The target was a thioesterase from Malikia spinosa.

Target sequence: MPRLQFQPAARYAFATEMPIEPGQINEGGHLDNVQLLALVSVARTRFFTWLGYSVLDVAGHAFFVADQAVQYRSEGQPGEVLRIEMTPADLNPKGFDLMFRVSAAQSGREVALGKIGLVCVDMVSRKPSPMPEAFSQRLCAD

Starting minibinder sequence: GEIRLIPLPKDASDGTVYIVNIWVEDELYDKAKAFIEKLLEKMDFEKARELAFKGAELTPEDLQ

The predicted pose of the binder on its target:
């Protein structure tokens, strides 16, 4: 079976910055790996807001995380500001991948690469459903 | 619930993590979790991903 492959997207439509807070540092003196994923989750919320929506309300639909793949490439350090870039990819009728790249904003050093598999769910039926057309068009606009 | 791929000792240094969220009917949860964990042990991420995206549409036949 092929290994997980991690290549950055050619471009990222969205970027946000978040400082590493002291409480996010583990006993080894660097950003905890789980805390990095929590910051990526915040960035995802900001991405939906930037599109004009929310993760839990896209015309009566929500986007649930089906899976995530992450490659940690270096460790976030105390005092660094993380730049988290995101772009949609691999759109299909019921969802898409949200590609992400995490870097240290000051130096450009790569911290992590990954993607989040997002599935559109009708909140009444609670089942996977086609994405609203306006949302699909918005994902492609940038 | 979540299933996480914990790096094997051989691959511990590559920093790769894979996480699956299982959101199926309660009756199928334990079976789906066990089946997907076997897929992850074999590093069959494409199949694990297909099952994760089915969510509430997952059936017992999918887990055979």
């Amino acid at each position: 079976m092929p290994r997980l492959q991690f290549q950055p997207a050619a471009r990222y439509a969205f970027a946000t910055e978040m400082p590493i807070e002291p409480g996010q540092i583990n006993e080894g003196g660097h950003l905890d790996n789980v805390q990095l994923l929590a910051l990526v989750s915040v960035a995802r919320t900001r991405f939906f807001t930037w599109l004009g929506y929310s993760v839990l309300d896209v015309a009566g639909h929500a986007f649930f995380v089906a899976d995530q793949a992450v490659q940690y490439r270096s460790e976030g350090q105390p005092g660094e500001v993380l730049r988290i870039e995101m772009t949609p990819a691999d759109l299909n009728p019921k969802g898409f991948d949200l590609m992400f790249r995490v870097s240290a904003a000051q130096s450009g050093r790569e911290v992590a690469l990954g993607k989040i598999g997002l599935v559109c769910v009708d909140m009444v039926s609670r089942k996977p459903s086609p994405m609203p057309e306006a949302f699909s068009q918005r994902l492609c606009a940038d | 619930g979540e299933i996480r791929l914990i790096p094997l000792p051989k691959d511990a240094s590559d920093g790769t993590v894979y996480i699956v969220n299982i959101w199926v009917e309660d009756e199928l949860y334990d079976k789906a979790k066990a089946f997907i964990e076997k897929l992850l042990e074999k590093m069959d991420f494409e199949k694990a991903r297909e099952l994760a995206f089915k969510g509430a549409e997952l059936t017992p036949e999918d887990l055979q």

Nothing here was measured experimentally; all structures and binding effects are computational predictions.

The first step changed aspartate 26 to glutamate in the binder's first helix, and the variant was predicted to bind more tightly. Neither side chain made a lasting contact with the target, so no direct interaction explained the gain. Elsewhere, binder Ile3 met target Arg126, binder Thr16 moved from target Leu4 to Gln71, and binder Gly15 lost its backbone hydrogen bond to target Tyr72. This design became the baseline.

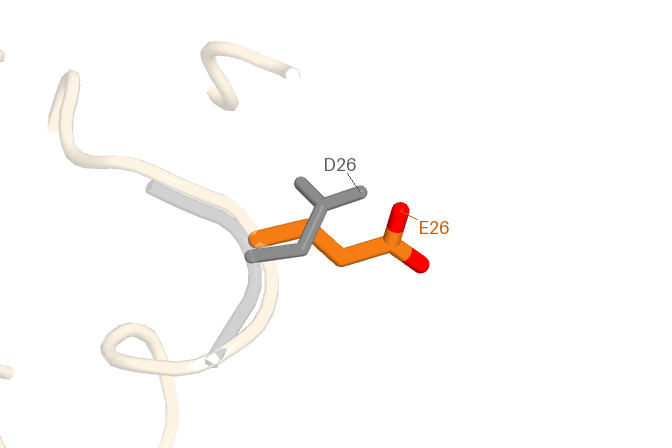
Aspartate 26 to glutamate, with the old side chain gray and the new one orange; target residues, blue in close-ups, are too distant to appear here. Dashes in these pictures mark polar contacts in a single prediction; some don't hold up in repeat predictions, and the text doesn't count them.

Changing tyrosine 18 to phenylalanine, in the binder's second strand, made the modelled interaction much weaker. The tyrosine had rested against target Leu4, Asp67, Gln68 and Ala69 and formed a hydrogen bond to Asp67. Phenylalanine kept most of that packing but lost Gln68 and the hydrogen bond. The hydroxyl, a good partner for a carboxylate, probably mattered here, and Tyr18 was retained.

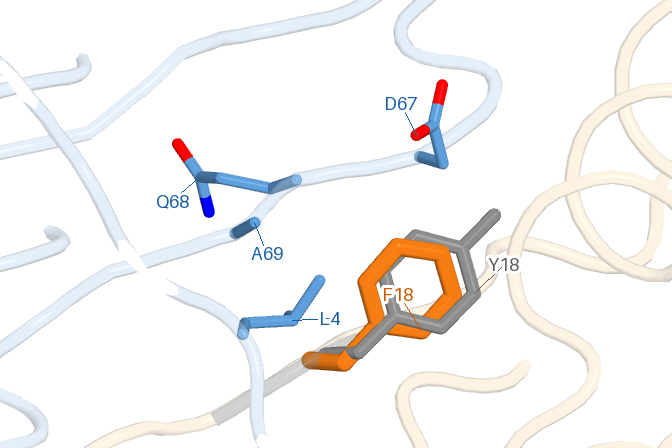
Tyrosine 18 to phenylalanine, beside target Leu4, Asp67, Gln68 and Ala69.

The next step combined isoleucine 3 to glutamate with tyrosine 18 to phenylalanine, and it came out far behind the baseline in the prediction. On the binder's first strand, Glu3 turned a packing contact with target Arg126 into a salt bridge. Phe18 again lacked the hydrogen bond to target Asp67, and the new charge pair apparently could not compensate. Neither substitution was kept.

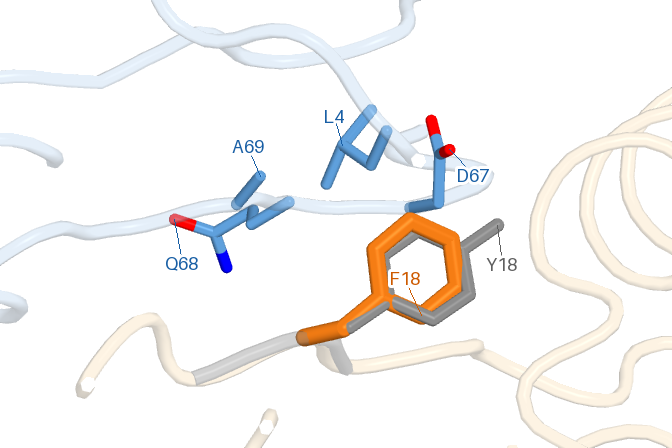
Tyrosine 18 to phenylalanine in the double variant, with target Leu4, Asp67, Gln68 and Ala69.

Alanine 56 to leucine and glutamate 57 to aspartate, in a loop near the binder's C terminus, left predicted binding about the same. Position 56 exchanged a backbone hydrogen bond to target Lys127 for packing against Arg126. The shorter acid at 57 gave up a salt bridge with target Lys94 and contact with Pro128, pairing with Lys127 instead. These trades may have cancelled, and the baseline stood.

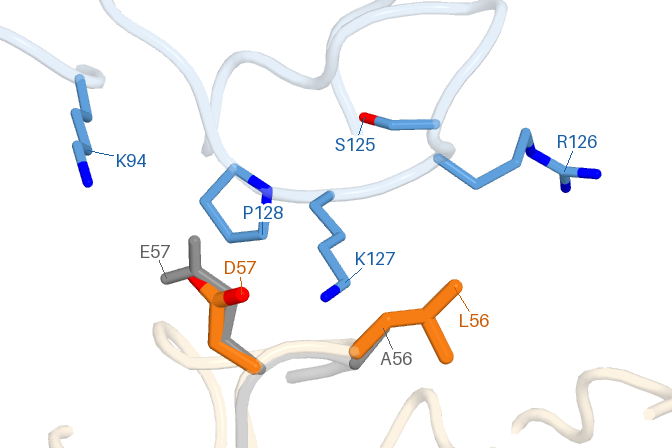
Alanine 56 to leucine and glutamate 57 to aspartate, near target Lys94, Arg126, Lys127 and Pro128.

Alanine 12 to histidine together with arginine 49 to tyrosine was strongly disfavored by the calculation and was dropped. The variant could not be placed reliably on the target. In the baseline, first-strand Ala12 had no regular partner, whereas Arg49 in the second helix formed salt bridges with target Asp67 and Asp97. A bulky neutral ring may have suited this acidic site poorly, though the substitutions were not tested separately.

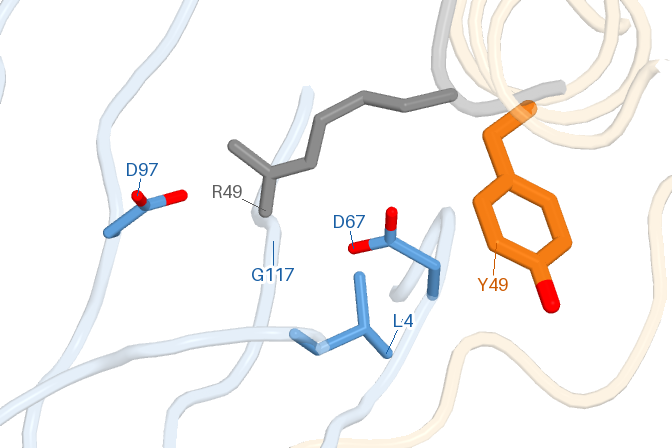
Arginine 49 to tyrosine, superimposed on the baseline pose, with target Leu4, Asp67, Asp97 and Gly117.

With threonine 16 to lysine and valine 20 to asparagine, the binder was predicted to bind far more weakly. No dependable binding arrangement emerged. Thr16 had lain against target Gln71, while Val20 only grazed target Ala66 and Asp67. A long charged side chain at 16 or a polar one at 20 may have unsettled the second strand. Both original residues were retained.

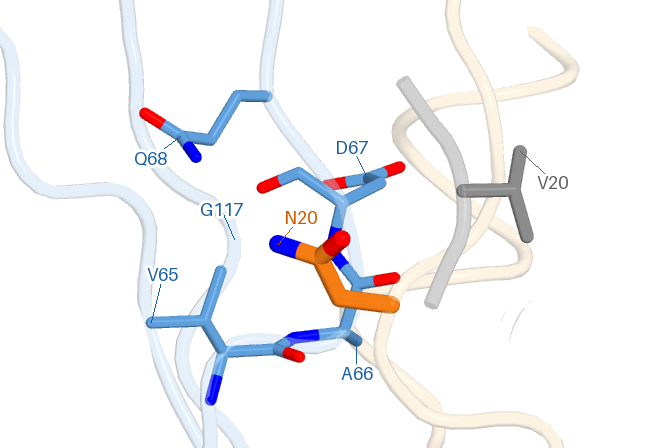
Valine 20 to asparagine, overlaid on the baseline pose, near target Val65, Ala66, Asp67 and Gln68.

Lysine 31 to arginine and isoleucine 36 to alanine, both in the first helix, came out ahead in the prediction. Neither position engaged the target consistently before or after. Binder Thr16 regained target Leu4 and binder Val20 settled against target Asp67, while binder Trp23 withdrew from target Val119, Val121 and Pro128. These shifts offered no clear explanation, and neither substitution could be credited alone. Both entered the baseline.

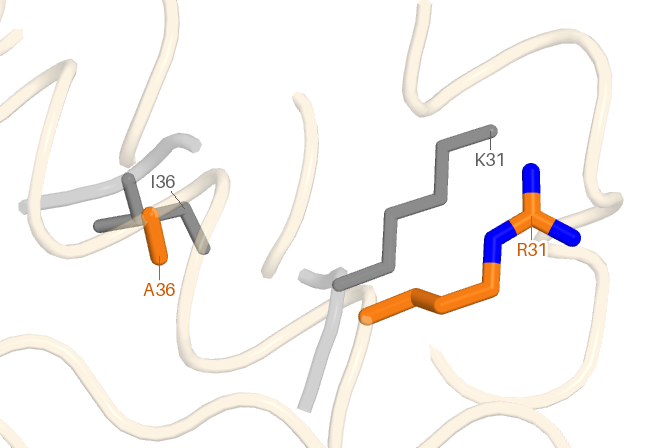
Lysine 31 to arginine and isoleucine 36 to alanine, with no target residue near enough to be shown.

Changing valine 20 to phenylalanine made little difference to the modelled interaction. The ring leaned on target Asp67 as valine had, so its extra bulk found no new partner. Along the same strand, binder Tyr18 lost its packing and hydrogen bond with Asp67 but met target Ala69, and binder Thr16 gained a hydrogen bond to target Gln71. The Tyr18 bond thus seemed replaceable in some settings. Val20 stayed.

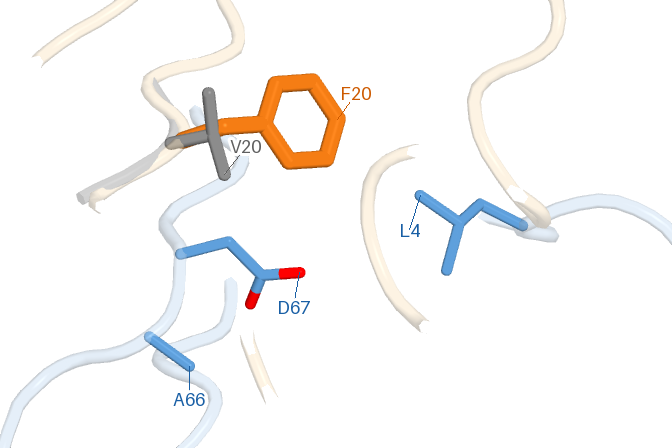
Valine 20 to phenylalanine, with target Leu4, Ala66 and Asp67.

Alanine 12 to methionine finished roughly level with the baseline in the prediction. The longer side chain reached from the first strand to target Leu4, which alanine had not done, and binder Thr16 traded target Gln71 for Phe6. The added hydrophobic contact appeared to offer little net benefit, and the substitution was not adopted.

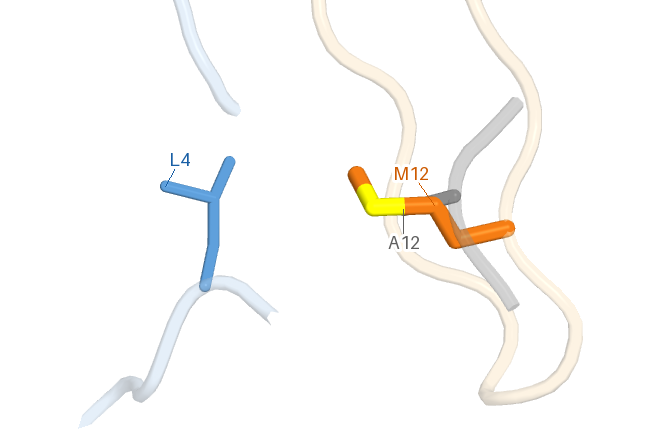
Alanine 12 to methionine, next to target Leu4.

The step from isoleucine 19 to lysine was heavily disfavored by the calculation. Ile19 had paired its backbone with target Gln68, helping to join the binder's second strand to a target strand. The lysine variant had no trustworthy placement, leaving its contacts unknown. A flexible, charged side chain may have supported this junction poorly, and it was discarded.

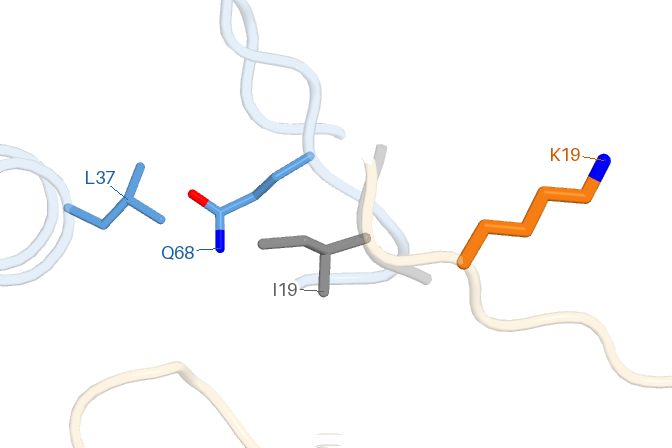
Isoleucine 19 to lysine, near target Leu37 and Gln68.

After tyrosine 18 to asparagine and asparagine 21 to phenylalanine, the modelled interaction became far weaker, and the binder's position on the target was uncertain. Tyr18 had touched target Leu4 and bonded to Asp67, while Asn21 had made hydrogen bonds to the backbone of target Val65 and Ala66. Removing the ring from one position and the amide from the other probably undermined the strand junction, although their shares could not be separated. The baseline was unchanged.

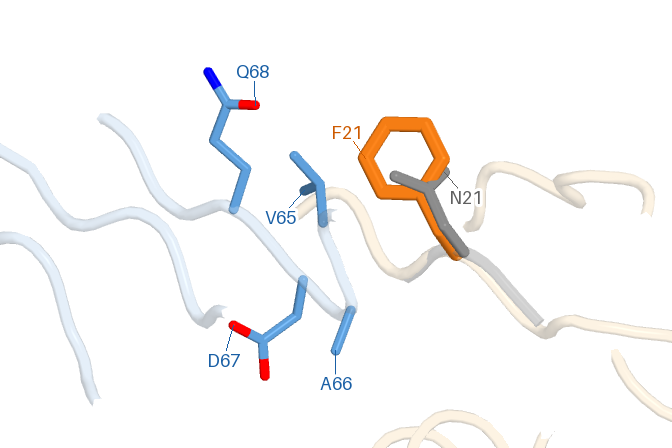
Asparagine 21 to phenylalanine, with target Val65, Ala66, Asp67 and Gln68.

Isoleucine 19 to leucine gave a design predicted to bind more weakly. The backbone hydrogen bond to target Gln68 survived, and binder Phe53 even gained contact with target Gly117, so the contacts did not account for the decline. Leucine matches isoleucine in size but branches farther from the backbone, suggesting that shape or strand preference mattered. The baseline kept Ile19.

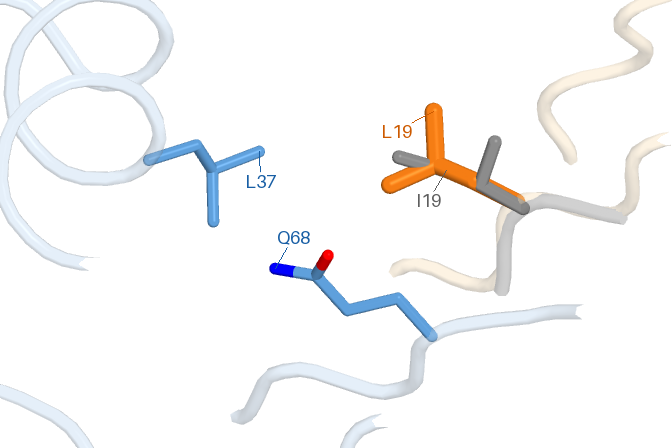
Isoleucine 19 to leucine, beside target Leu37 and Gln68.

Phenylalanine 53 to tyrosine, in the second helix, was favored by the calculation. The phenylalanine had sat against target Ala66, Leu118 and Val119. Tyrosine stayed on Ala66 and Val119, reached target Lys94, and formed hydrogen bonds to target Asn92 and the backbone of Leu118. Its hydroxyl probably satisfied polar groups at the rim of this hydrophobic patch. Binder Met43 and Phe45 also gained contact with target Met1, and binder Glu46 with target Pro2, while binder Arg49 lost its salt bridges to target Asp67 and Asp97. Tyr53 joined the baseline.

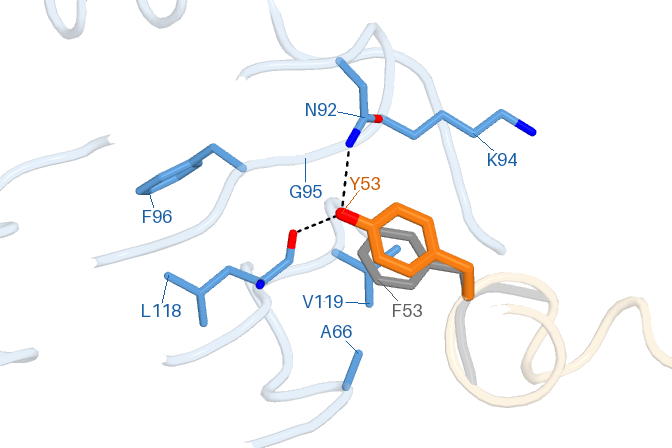
Phenylalanine 53 to tyrosine, among target Ala66, Asn92, Lys94, Leu118 and Val119.

Threonine 16 to isoleucine fell far behind in the prediction. The side chain kept its contact with target Gln71 but shifted from target Leu4 to Phe6. Binder Tyr18 also lost Leu4, and binder Phe45 left target Met1 and Arg3. New backbone hydrogen bonds from binder Asp14 and Gly15 and a restored salt bridge between binder Arg49 and target Asp67 did not make up the difference. The larger side chain may have loosened the hold on the target's N terminus, and Thr16 remained.

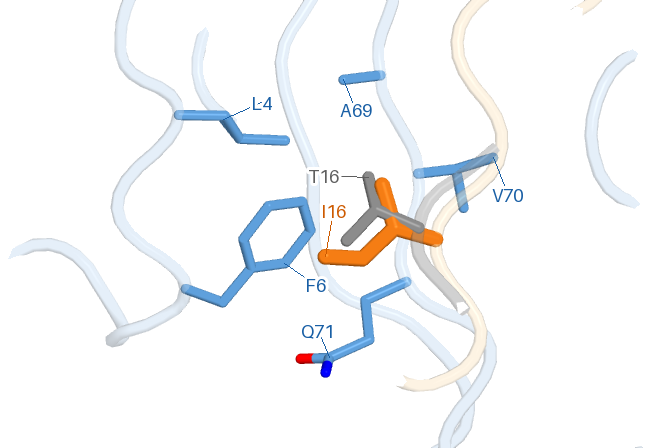
Threonine 16 to isoleucine, with target Leu4, Phe6 and Gln71.

Changing methionine 43 to isoleucine, in the loop before the second helix, weakened the modelled interaction greatly. Methionine had reached target Met1, whereas the shorter, branched isoleucine found no lasting partner. Binder Tyr18 and Val20 both lost their contacts with target Asp67, although binder Arg49 regained its salt bridge there. The length and flexibility of methionine seemed to help seat the binder, and Met43 was kept.

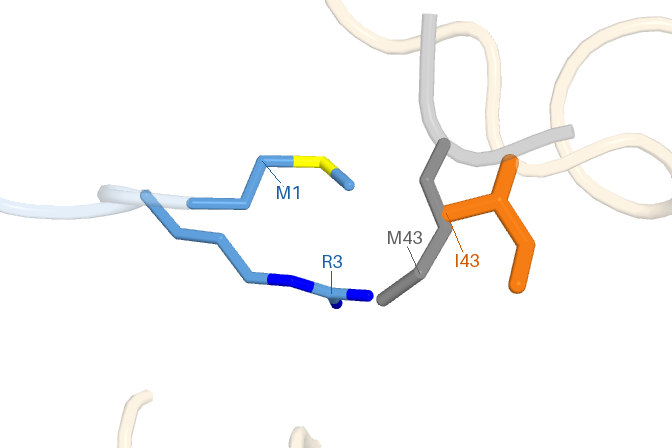
Methionine 43 to isoleucine, near target Met1 and Arg3.

With isoleucine 19 to tyrosine, the design was predicted to bind much more weakly. Tyrosine preserved the backbone pairing with target Gln68, added packing against target Leu37, Gln68 and Val70, and made a hydrogen bond to target Tyr72. Binder Arg49 recovered both salt bridges as well. However, binder Phe45 lost target Arg3, and binder Glu46 lost target Pro2 and its hydrogen bond to the Arg3 backbone. Accommodating the ring may have drawn the second helix away from the target's N terminus, outweighing the local gains. Ile19 stayed in the baseline.

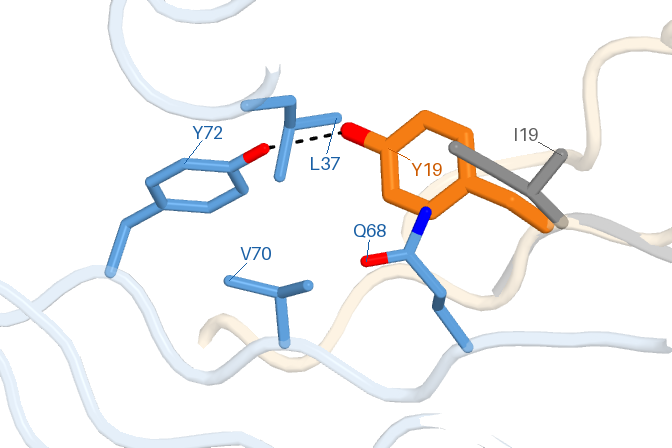
Isoleucine 19 to tyrosine, with target Leu37, Gln68, Val70 and Tyr72.

Glutamate 46 to arginine and arginine 49 to valine, both in the second helix, were strongly disfavored by the calculation. Glu46 had lain along target Met1, Pro2 and Arg3 and bonded to the Arg3 backbone, and Arg46 kept none of these contacts. Val49 still touched target Asp67 and removed a like-charge encounter with target Arg3, but also gave up packing against it. Binder Thr16 lost target Leu4, and binder Tyr18 lost Asp67. Release of the target's N terminus was a likely cause, though neither substitution was isolated. Both were discarded.

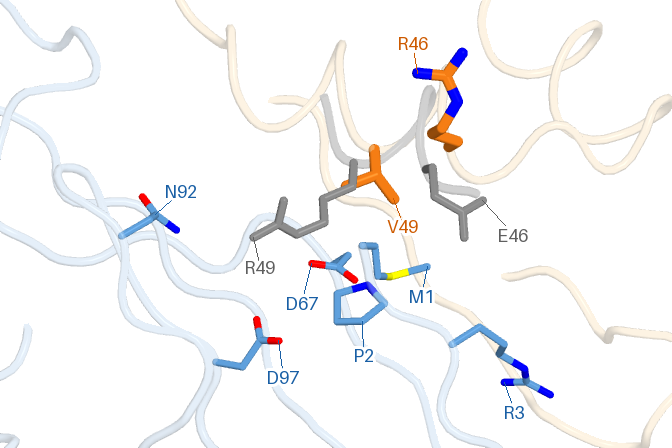
Glutamate 46 to arginine and arginine 49 to valine, near target Met1, Pro2, Arg3, Asp67 and Asp97.

The best design overall carried aspartate 26 to glutamate, lysine 31 to arginine, isoleucine 36 to alanine and phenylalanine 53 to tyrosine. It was predicted to bind far more tightly than the starting minibinder, and its interface was modelled with confidence.

Final minibinder sequence: GEIRLIPLPKDASDGTVYIVNIWVEEELYDRAKAFAEKLLEKMDFEKARELAYKGAELTPEDLQ

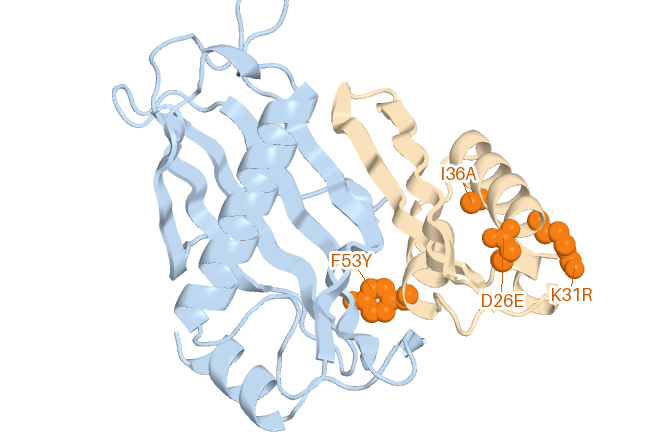
The final complex, with the target pale blue, the binder pale orange and the side chains that differ from the start as orange spheres.

For this target, the predictions favored a binder strand paired with the target's own, through backbone hydrogen bonds from binder Val17, Ile19 and Asn21 to target Val70, Gln68 and Ala66. Along that strand they preferred a small threonine at 16, a tyrosine at 18 with its hydroxyl available to target Asp67, and a compact, β-branched isoleucine at 19. Position 20 accepted either valine or phenylalanine. The amide of Asn21 reached the backbone of target Val65, and Trp23 covered target Phe64.

Beside the strand, the calculation favored tyrosine at binder position 53, where a ring could rest on target Ala66 and Val119 and a hydroxyl could reach polar partners. It also favored a hold on the target's first few residues through a long, flexible Met43, an aromatic Phe45 and an acidic Glu46. Arg49 was best left in place, although it was changed only in pairs and its salt bridges appeared dispensable. Substitutions in the first helix improved the prediction without steady target contacts of their own.

The predictions argued against removing the hydroxyl at 18, enlarging position 16, putting lysine, leucine or tyrosine at 19, and shortening Met43. Extra local contacts did not help when they came with a looser grip on the target's N terminus.